Engineer: A tryptophan sits on one of the helices at this site, in a DUF6455 domain-containing protein from Yoonia sediminilitoris.

The target sequence is: MKPMGEPRKHYWQVLKMANATGTPLQAAFEDGDLGSADFADLITKCQRCPQPEKCSVILDRVRKLPDTPDFCPNRETYARLRRQA

The starting minibinder, 92 residues long, is: NESIEELKEQIPMLEIMLKRLVEMEEKGKDPEIIDKLLKLMLMALIDLAESVGAKKIVKEVKKVLKNYEKMDKKEIMRRMKRLIDEIKKALQ

Computed backbone of the complex, before any changes:
């Protein structure tokens, strides 16, 4: 089953997770630590999330997370970007 | 789904992404990446416009998406810039 609407949802999920975890996407773009291809990869990986409903529930209920959930395919990228900031 | 405040917080990222895509288009780089992100950003713009009740903007963005393959990418980017600015003014 292919998800014509999933890229739209996962665009927002990437932004919301980065914001909730304090991941500085804007600064990473400005500094060159994250390119446009890298951002497209975040969305693609998010589309393959093993727990997308769980992710949605978490992000609907909390504005801030101490760390990225272990199931998130982008966990290591978010952590790297936080270290590089 | 998202609250207006959550959507407002994401506007700066949308602006930065658009600026980067304009630069990439000017340099002729990575057209498939540009198309993927630009279409996603147009869809996100619909969500933003719907959240603030900007029905004319929703209609315009849907038309751009429907005609995407026929339109000049630089024109699409210019329209996006203008529409983002209009939404920002509506939120003030």
């Amino acid at each position: 089953m292919k998800p014509m609407g999933e890229p739209r949802k996962h665009y927002w999920q990437v932004l919301k997770m980065a914001n909730a975890t304090g991941t500085p996407l804007q600064a990473a773009f400005e500094d060159g630590d994250l390119g446009s291809a890298d951002f497209a990869d975040l969305i693609t990986k998010c589309q393959r999330c093993p727990q997308p409903e769980k992710c949605s529930v978490i992000l609907d209920r909390v504005r801030k997370l101490p760390d990225t959930p272990d199931f998130c395919p982008n966990r290591e990228t978010y952590a790297r970007l936080r270290r590089q900031a | 789904n998202e609250s207006i405040e959550e959507l407002k917080e994401q506007i700066p990222m949308l602006e930065i992404m658009l600026k980067r895509l304009v630069e990439m288009e000017e340099k002729g780089k990575d057209p498939e990446i540009i198309d993927k992100l630009l279409k996603l950003m147009l869809m996100a713009l619909i969500d933003l416009a719907e959240s603030v009740g900007a029905k004319k903007i929703v209609k315009e963005v849907k038309k751009v998406l429907k005609n995407y393959e026929k339109m000049d990418k630089k024109e699409i980017m210019r329209r996006m810039k203008r529409l983002i600015d209009e939404i920002k003014k509506a939120l003030q």

How does the binder meet that tryptophan?

Analyst: It is the target's W12, and both of the binder's first two helices reach it. Helix 1 also covers the target's L15, Q26, F29 and F39, while helix 2 runs past R8, Y11 and the stretch from S36 to T44. Every structure and outcome here is computed, with designs judged at their predicted interface, and nothing is measured.

Engineer: Take the starting design as the incumbent. What does P12S do in the binder's helix 1?

Analyst: The modelled interface improves greatly. Proline only grazes the target's Q26, whereas serine hydrogen-bonds to it. The binder's E6 gains a salt bridge to the target's R63, though contacts with K16, W12 and L15 drop away near the start of the helix. Proline lacks a backbone amide hydrogen and strains helices, so either its removal or the new bond could explain the gain. This mutant becomes the incumbent.

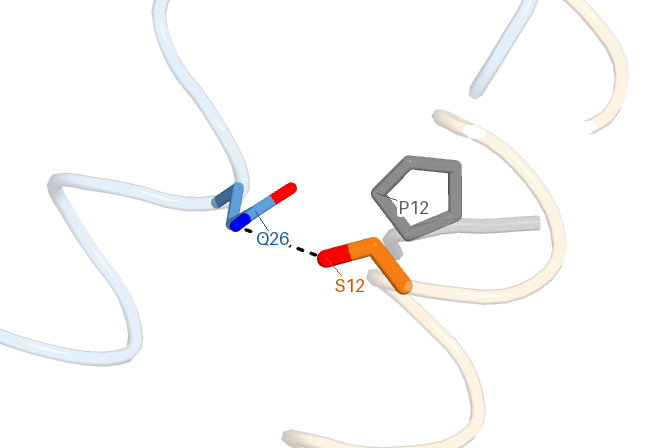
P12S beside the target's Q26, with the old side chain gray, the new one orange and target residues blue. In every panel, a dashed line is a polar contact in that particular model; the text counts only contacts that most of the models share.

Engineer: And L14K, on the same helix?

Analyst: That makes the modelled interaction much weaker. Leucine brushes the target's Y11, while lysine lies against W12. The binder's M13 loses the target's F39, although other contacts appear. A charge beside these aromatic rings probably costs more than those additions return, so leucine stays.

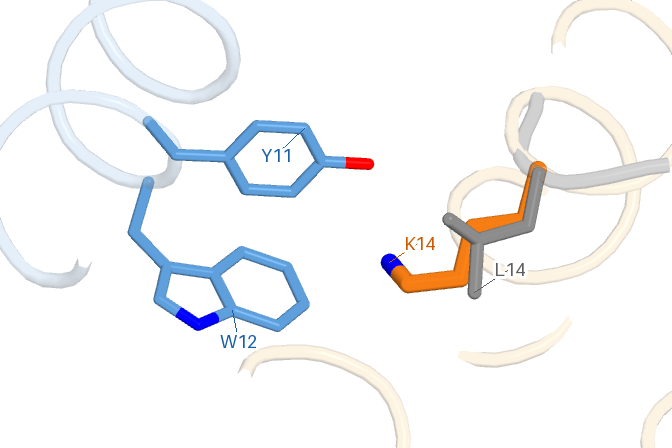
L14K with the target's Y11 and W12.

Engineer: What if the new serine becomes alanine, S12A?

Analyst: The modelled interface holds level. Alanine cannot make the side-chain hydrogen bond to the target's Q26 and only skims it. That suggests the earlier gain comes mostly from removing proline. The incumbent keeps serine.

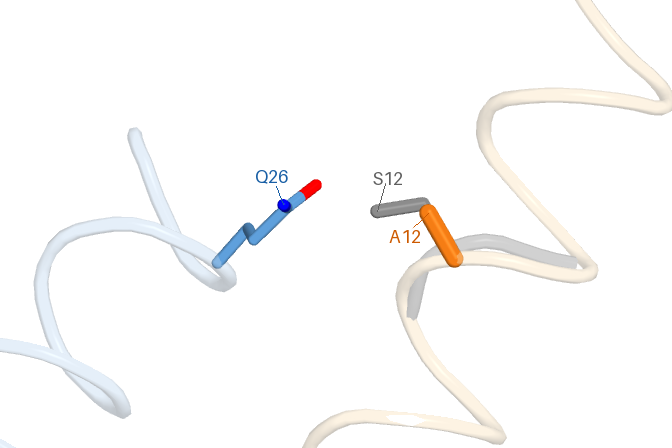
S12A next to the target's Q26.

Engineer: How does E9S/Q10N/L14F/M43F compare?

Analyst: It leaves the modelled interaction about as strong as before. Binder position 9 remains marginal, N10 meets the target's W12 as glutamine does, and F14 is as loosely engaged with Y11 as leucine. In helix 2, F43 keeps the target's R8 and adds M4. The set is tolerated, though its effects could cancel, and none of it is kept.

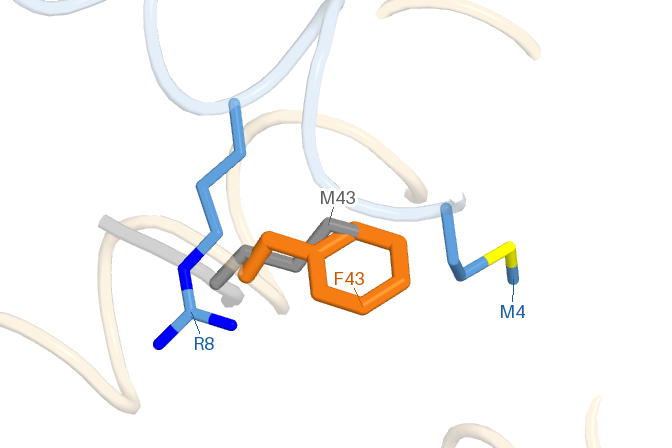
M43F with the target's M4 and R8.

Engineer: What about D47L in helix 2?

Analyst: The modelled interface deteriorates sharply. The binder's aspartate forms a salt bridge with the target's R8 and both touches and hydrogen-bonds to W12. Leucine can offer neither polar bond, and the mutant has no reliable predicted placement. I infer that this carboxylate is an anchor, and it stays.

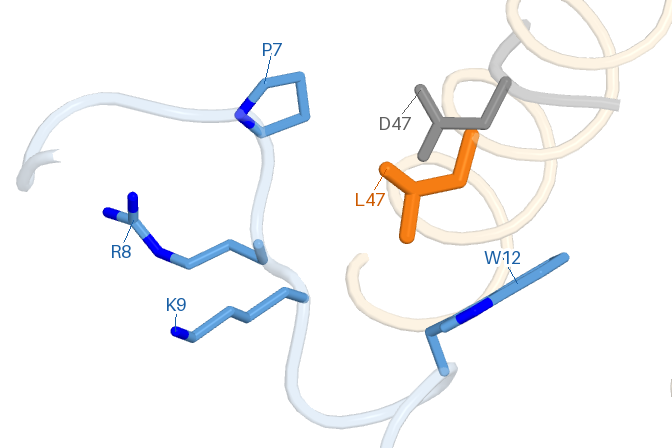
D47L among the target's P7, R8, K9 and W12.

Engineer: Does I33V, earlier in that helix, change anything?

Analyst: The modelled interaction is essentially unchanged. Valine rests on the target's S36 and A37 just as isoleucine does, so the extra carbon seems dispensable against these small residues. The incumbent stands.

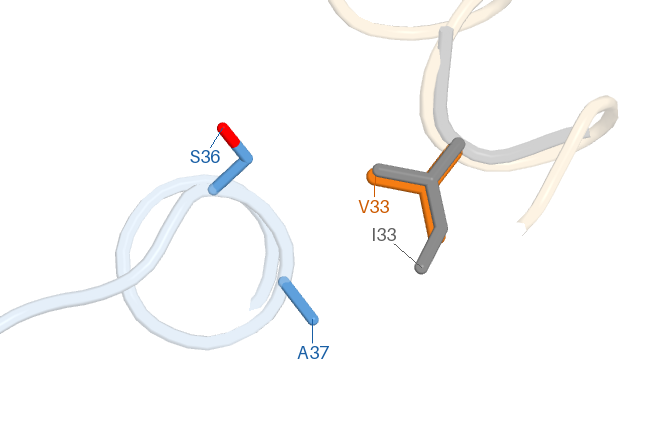
I33V against the target's S36 and A37.

Engineer: Back on helix 1, what happens with E6D/Q10E/M13R/L21Q?

Analyst: The modelled interaction gets far weaker, and no trustworthy arrangement emerges. In the incumbent, E6 pairs with the target's R63, Q10 meets W12, M13 lies on Q26, F29 and F39, and L21 grazes S36. Putting a charged arginine against the phenylalanines is a plausible culprit, but the swaps come together and cannot be blamed separately. All are discarded.

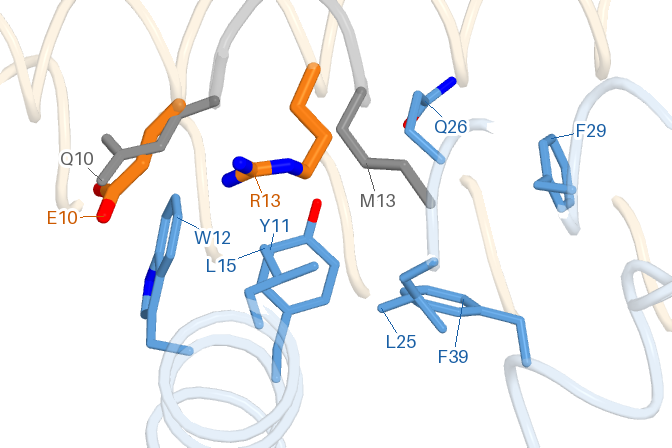
M13R and Q10E with the target's Y11, W12, L15, L25, Q26, F29 and F39.

Engineer: And M17Y alone?

Analyst: Here the modelled interface deteriorates badly. Methionine reaches the target's Y11, F29 and F39, while tyrosine keeps only the phenylalanines. The binder's M13 also trades F39 for L15, and its S12 loses the bond to Q26. A flexible chain probably fits among these rings better than a rigid, hydroxyl-tipped one. Methionine remains.

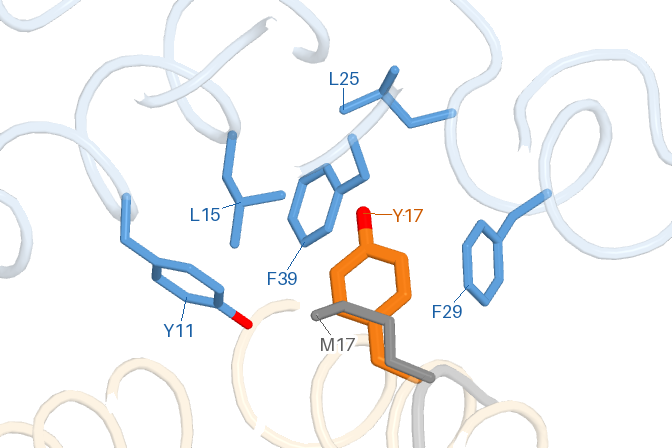
M17Y amid the target's Y11, L15, L25, F29 and F39.

Engineer: What does its neighbor do as I16R?

Analyst: A much weaker modelled interaction results. Isoleucine sits against the target's Q26, F29 and E30. Arginine might seem a natural partner for E30, yet the mutant cannot be placed with confidence. The spot appears to suit a compact nonpolar group, and the swap is dropped.

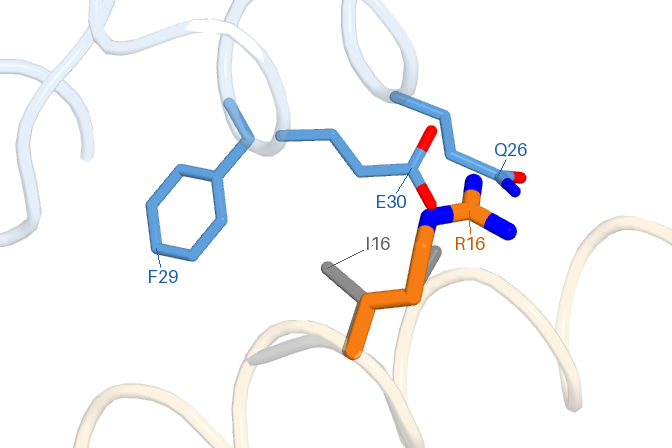
I16R, laid onto the earlier design's pose, with the target's Q26, F29 and E30.

Engineer: How about reversing a charge with E9K?

Analyst: The modelled interface neither improves nor deteriorates appreciably. In the incumbent, glutamate only brushes the target's N19 and Q26, and lysine just brushes Q26. So peripheral a position seems indifferent to charge. Glutamate stays.

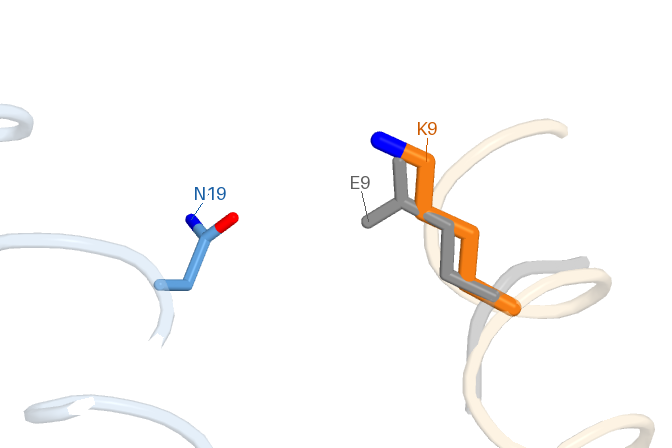
E9K near the target's N19.

Engineer: What comes of R20F, further along helix 1?

Analyst: The modelled interaction weakens substantially. Arginine lies along the target's F29 and hydrogen-bonds to its backbone. Phenylalanine keeps the contact without the bond. Meanwhile the binder's S12 loses its bond to the target's Q26, and M13 slips off Q26 and F29, despite new contacts with L15 and Y11. The ring may be displacing the helix, so arginine is retained.

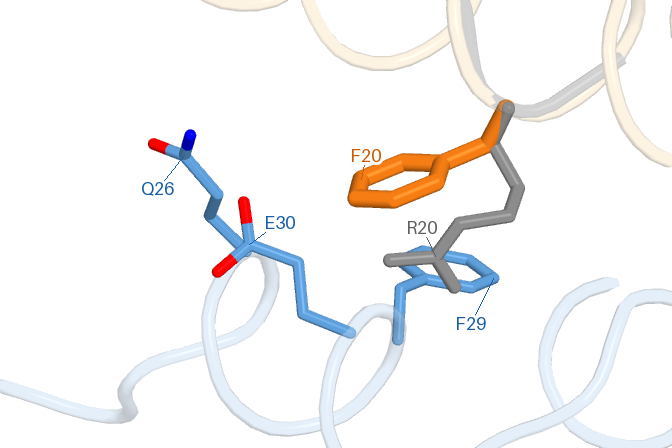
R20F with the target's Q26, F29 and E30, the old binder laid onto the new pose.

Engineer: What is the verdict on L21P/L40H/A44Q/D47N?

Analyst: The modelled interface deteriorates severely, with no dependable fit. The incumbent's L40 meets the target's P7 and I43, A44 tucks against Y11 and W12, and D47 holds R8 and W12. This mutant adds polar groups to nonpolar contacts, neutralizes the aspartate and puts proline in helix 1. Any of these could hurt, and none is carried forward.

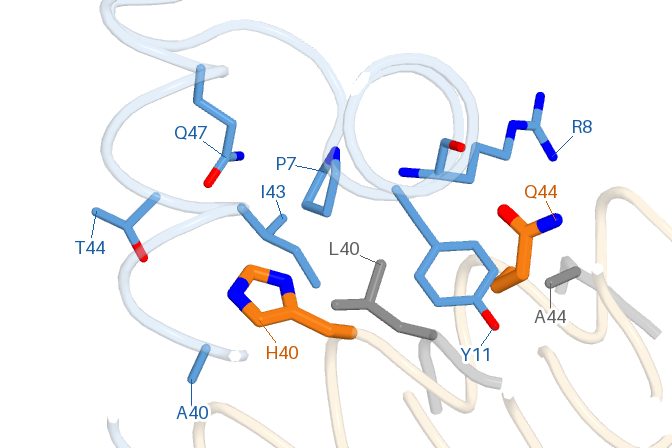
L40H and A44Q with the target's P7, R8, Y11, A40, I43, T44 and Q47.

Engineer: And L40M by itself?

Analyst: It too makes the modelled interaction far weaker. Methionine touches the target's P7 and I43 just as leucine does, and the binder's L14 even gains contact with Y11. The contacts don't explain the loss, although branching may matter here. The incumbent keeps leucine.

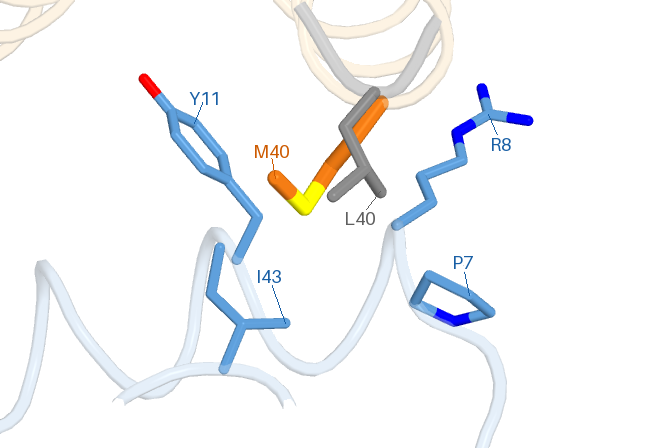
L40M beside the target's P7, R8, Y11 and I43.

Engineer: Returning to binder position 20, what about R20K?

Analyst: The modelled interface stays about the same. Lysine still lies along the target's F29, but the backbone hydrogen bond goes, as does the salt bridge from the binder's E6 to the target's R63. Losing that hydrogen bond is therefore unlikely to explain the phenylalanine result by itself. A long, flexible, positive side chain seems to be what counts. The incumbent is unchanged.

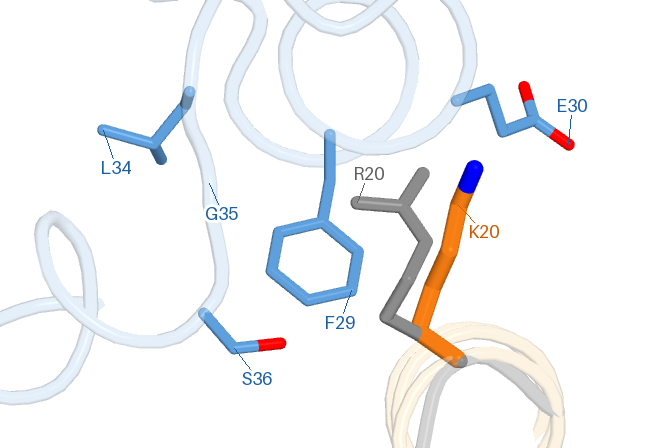
R20K with the target's F29, E30, L34, G35 and S36.

Engineer: What does M13F do in helix 1?

Analyst: The modelled interaction gets stronger. Phenylalanine keeps methionine's contacts with the target's Q26, F29 and F39 and adds L15. The binder's K36 also settles against the target's A40, while S12 loses its bond to Q26. The ring probably fills this largely hydrophobic patch more fully. This mutant is the new incumbent.

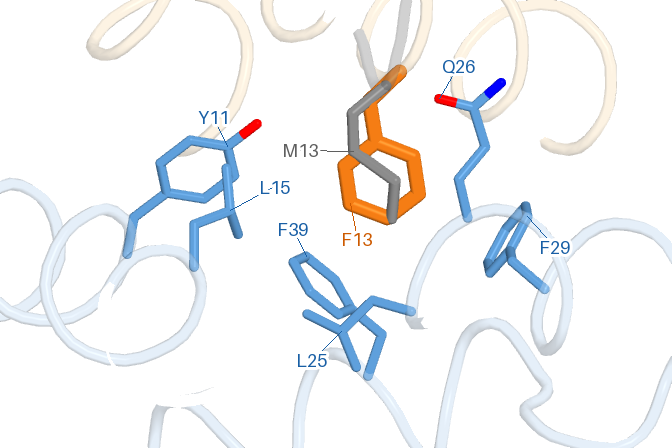
M13F among the target's Y11, L15, L25, Q26, F29 and F39.

Engineer: And on top of that, I16V/K36F/K39Q/L40I?

Analyst: The modelled interface improves. The binder's V16 keeps the target's Q26, F29 and E30. In helix 2, F36 lies across the target's A40 and T44, replacing lysine's hydrogen bond to T44 with nonpolar contact. Q39 grazes the target's M4, where lysine has no lasting partner, and I40 adds Y11 to P7 and I43. The binder's S12 regains its bond to Q26, and F13 reaches L25. Closer nonpolar packing is a reasonable explanation, but no single swap can take the credit. The whole set is kept.

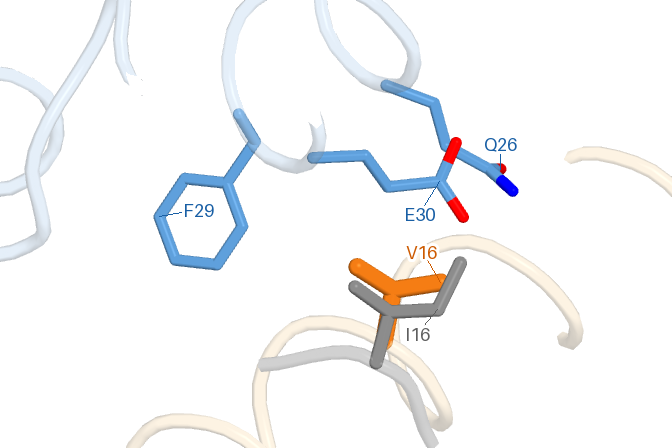
I16V with the target's Q26, F29 and E30.

Engineer: Which design is best overall?

Analyst: That one, carrying P12S/M13F/I16V/K36F/K39Q/L40I. Its modelled interaction is far stronger than the starting design's, and the interface is confidently predicted, though real binding remains unknown.

Its sequence is: NESIEELKEQISFLEVMLKRLVEMEEKGKDPEIIDFLLQIMLMALIDLAESVGAKKIVKEVKKVLKNYEKMDKKEIMRRMKRLIDEIKKALQ

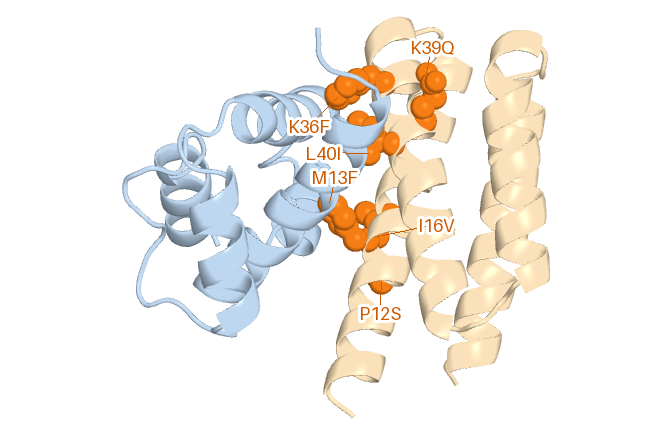
The whole final complex, with the target pale blue, the binder pale orange and side chains that differ from the start as orange spheres.

Engineer: So what does this target want from a binder?

Analyst: The predictions favor nonpolar coverage of the target's aromatic surface, together with a well-placed acid. On the binder's helix 1, that means phenylalanine at 13 and flexible methionine at 17 over the patch around the target's F39, a compact branched residue at 16, and arginine or lysine at 20 along the target's F29. Serine or alanine serves at binder position 12.

On helix 2, they favor aspartate at 47 for the target's R8 and W12, and leucine or isoleucine at 40 against P7 and I43. The best design also has alanine at 44 beside the target's rings and phenylalanine at 36, though neither is examined alone. Binder positions 9 and 33 tolerate the swaps tried.

The predictions argue against proline at binder position 12, lysine at 14, arginine at 16, tyrosine at 17, phenylalanine at 20, methionine at 40 and leucine at 47. Added bulk or hydrophobicity is favored only where the side chain's shape suits the target's surface and the polar anchor survives.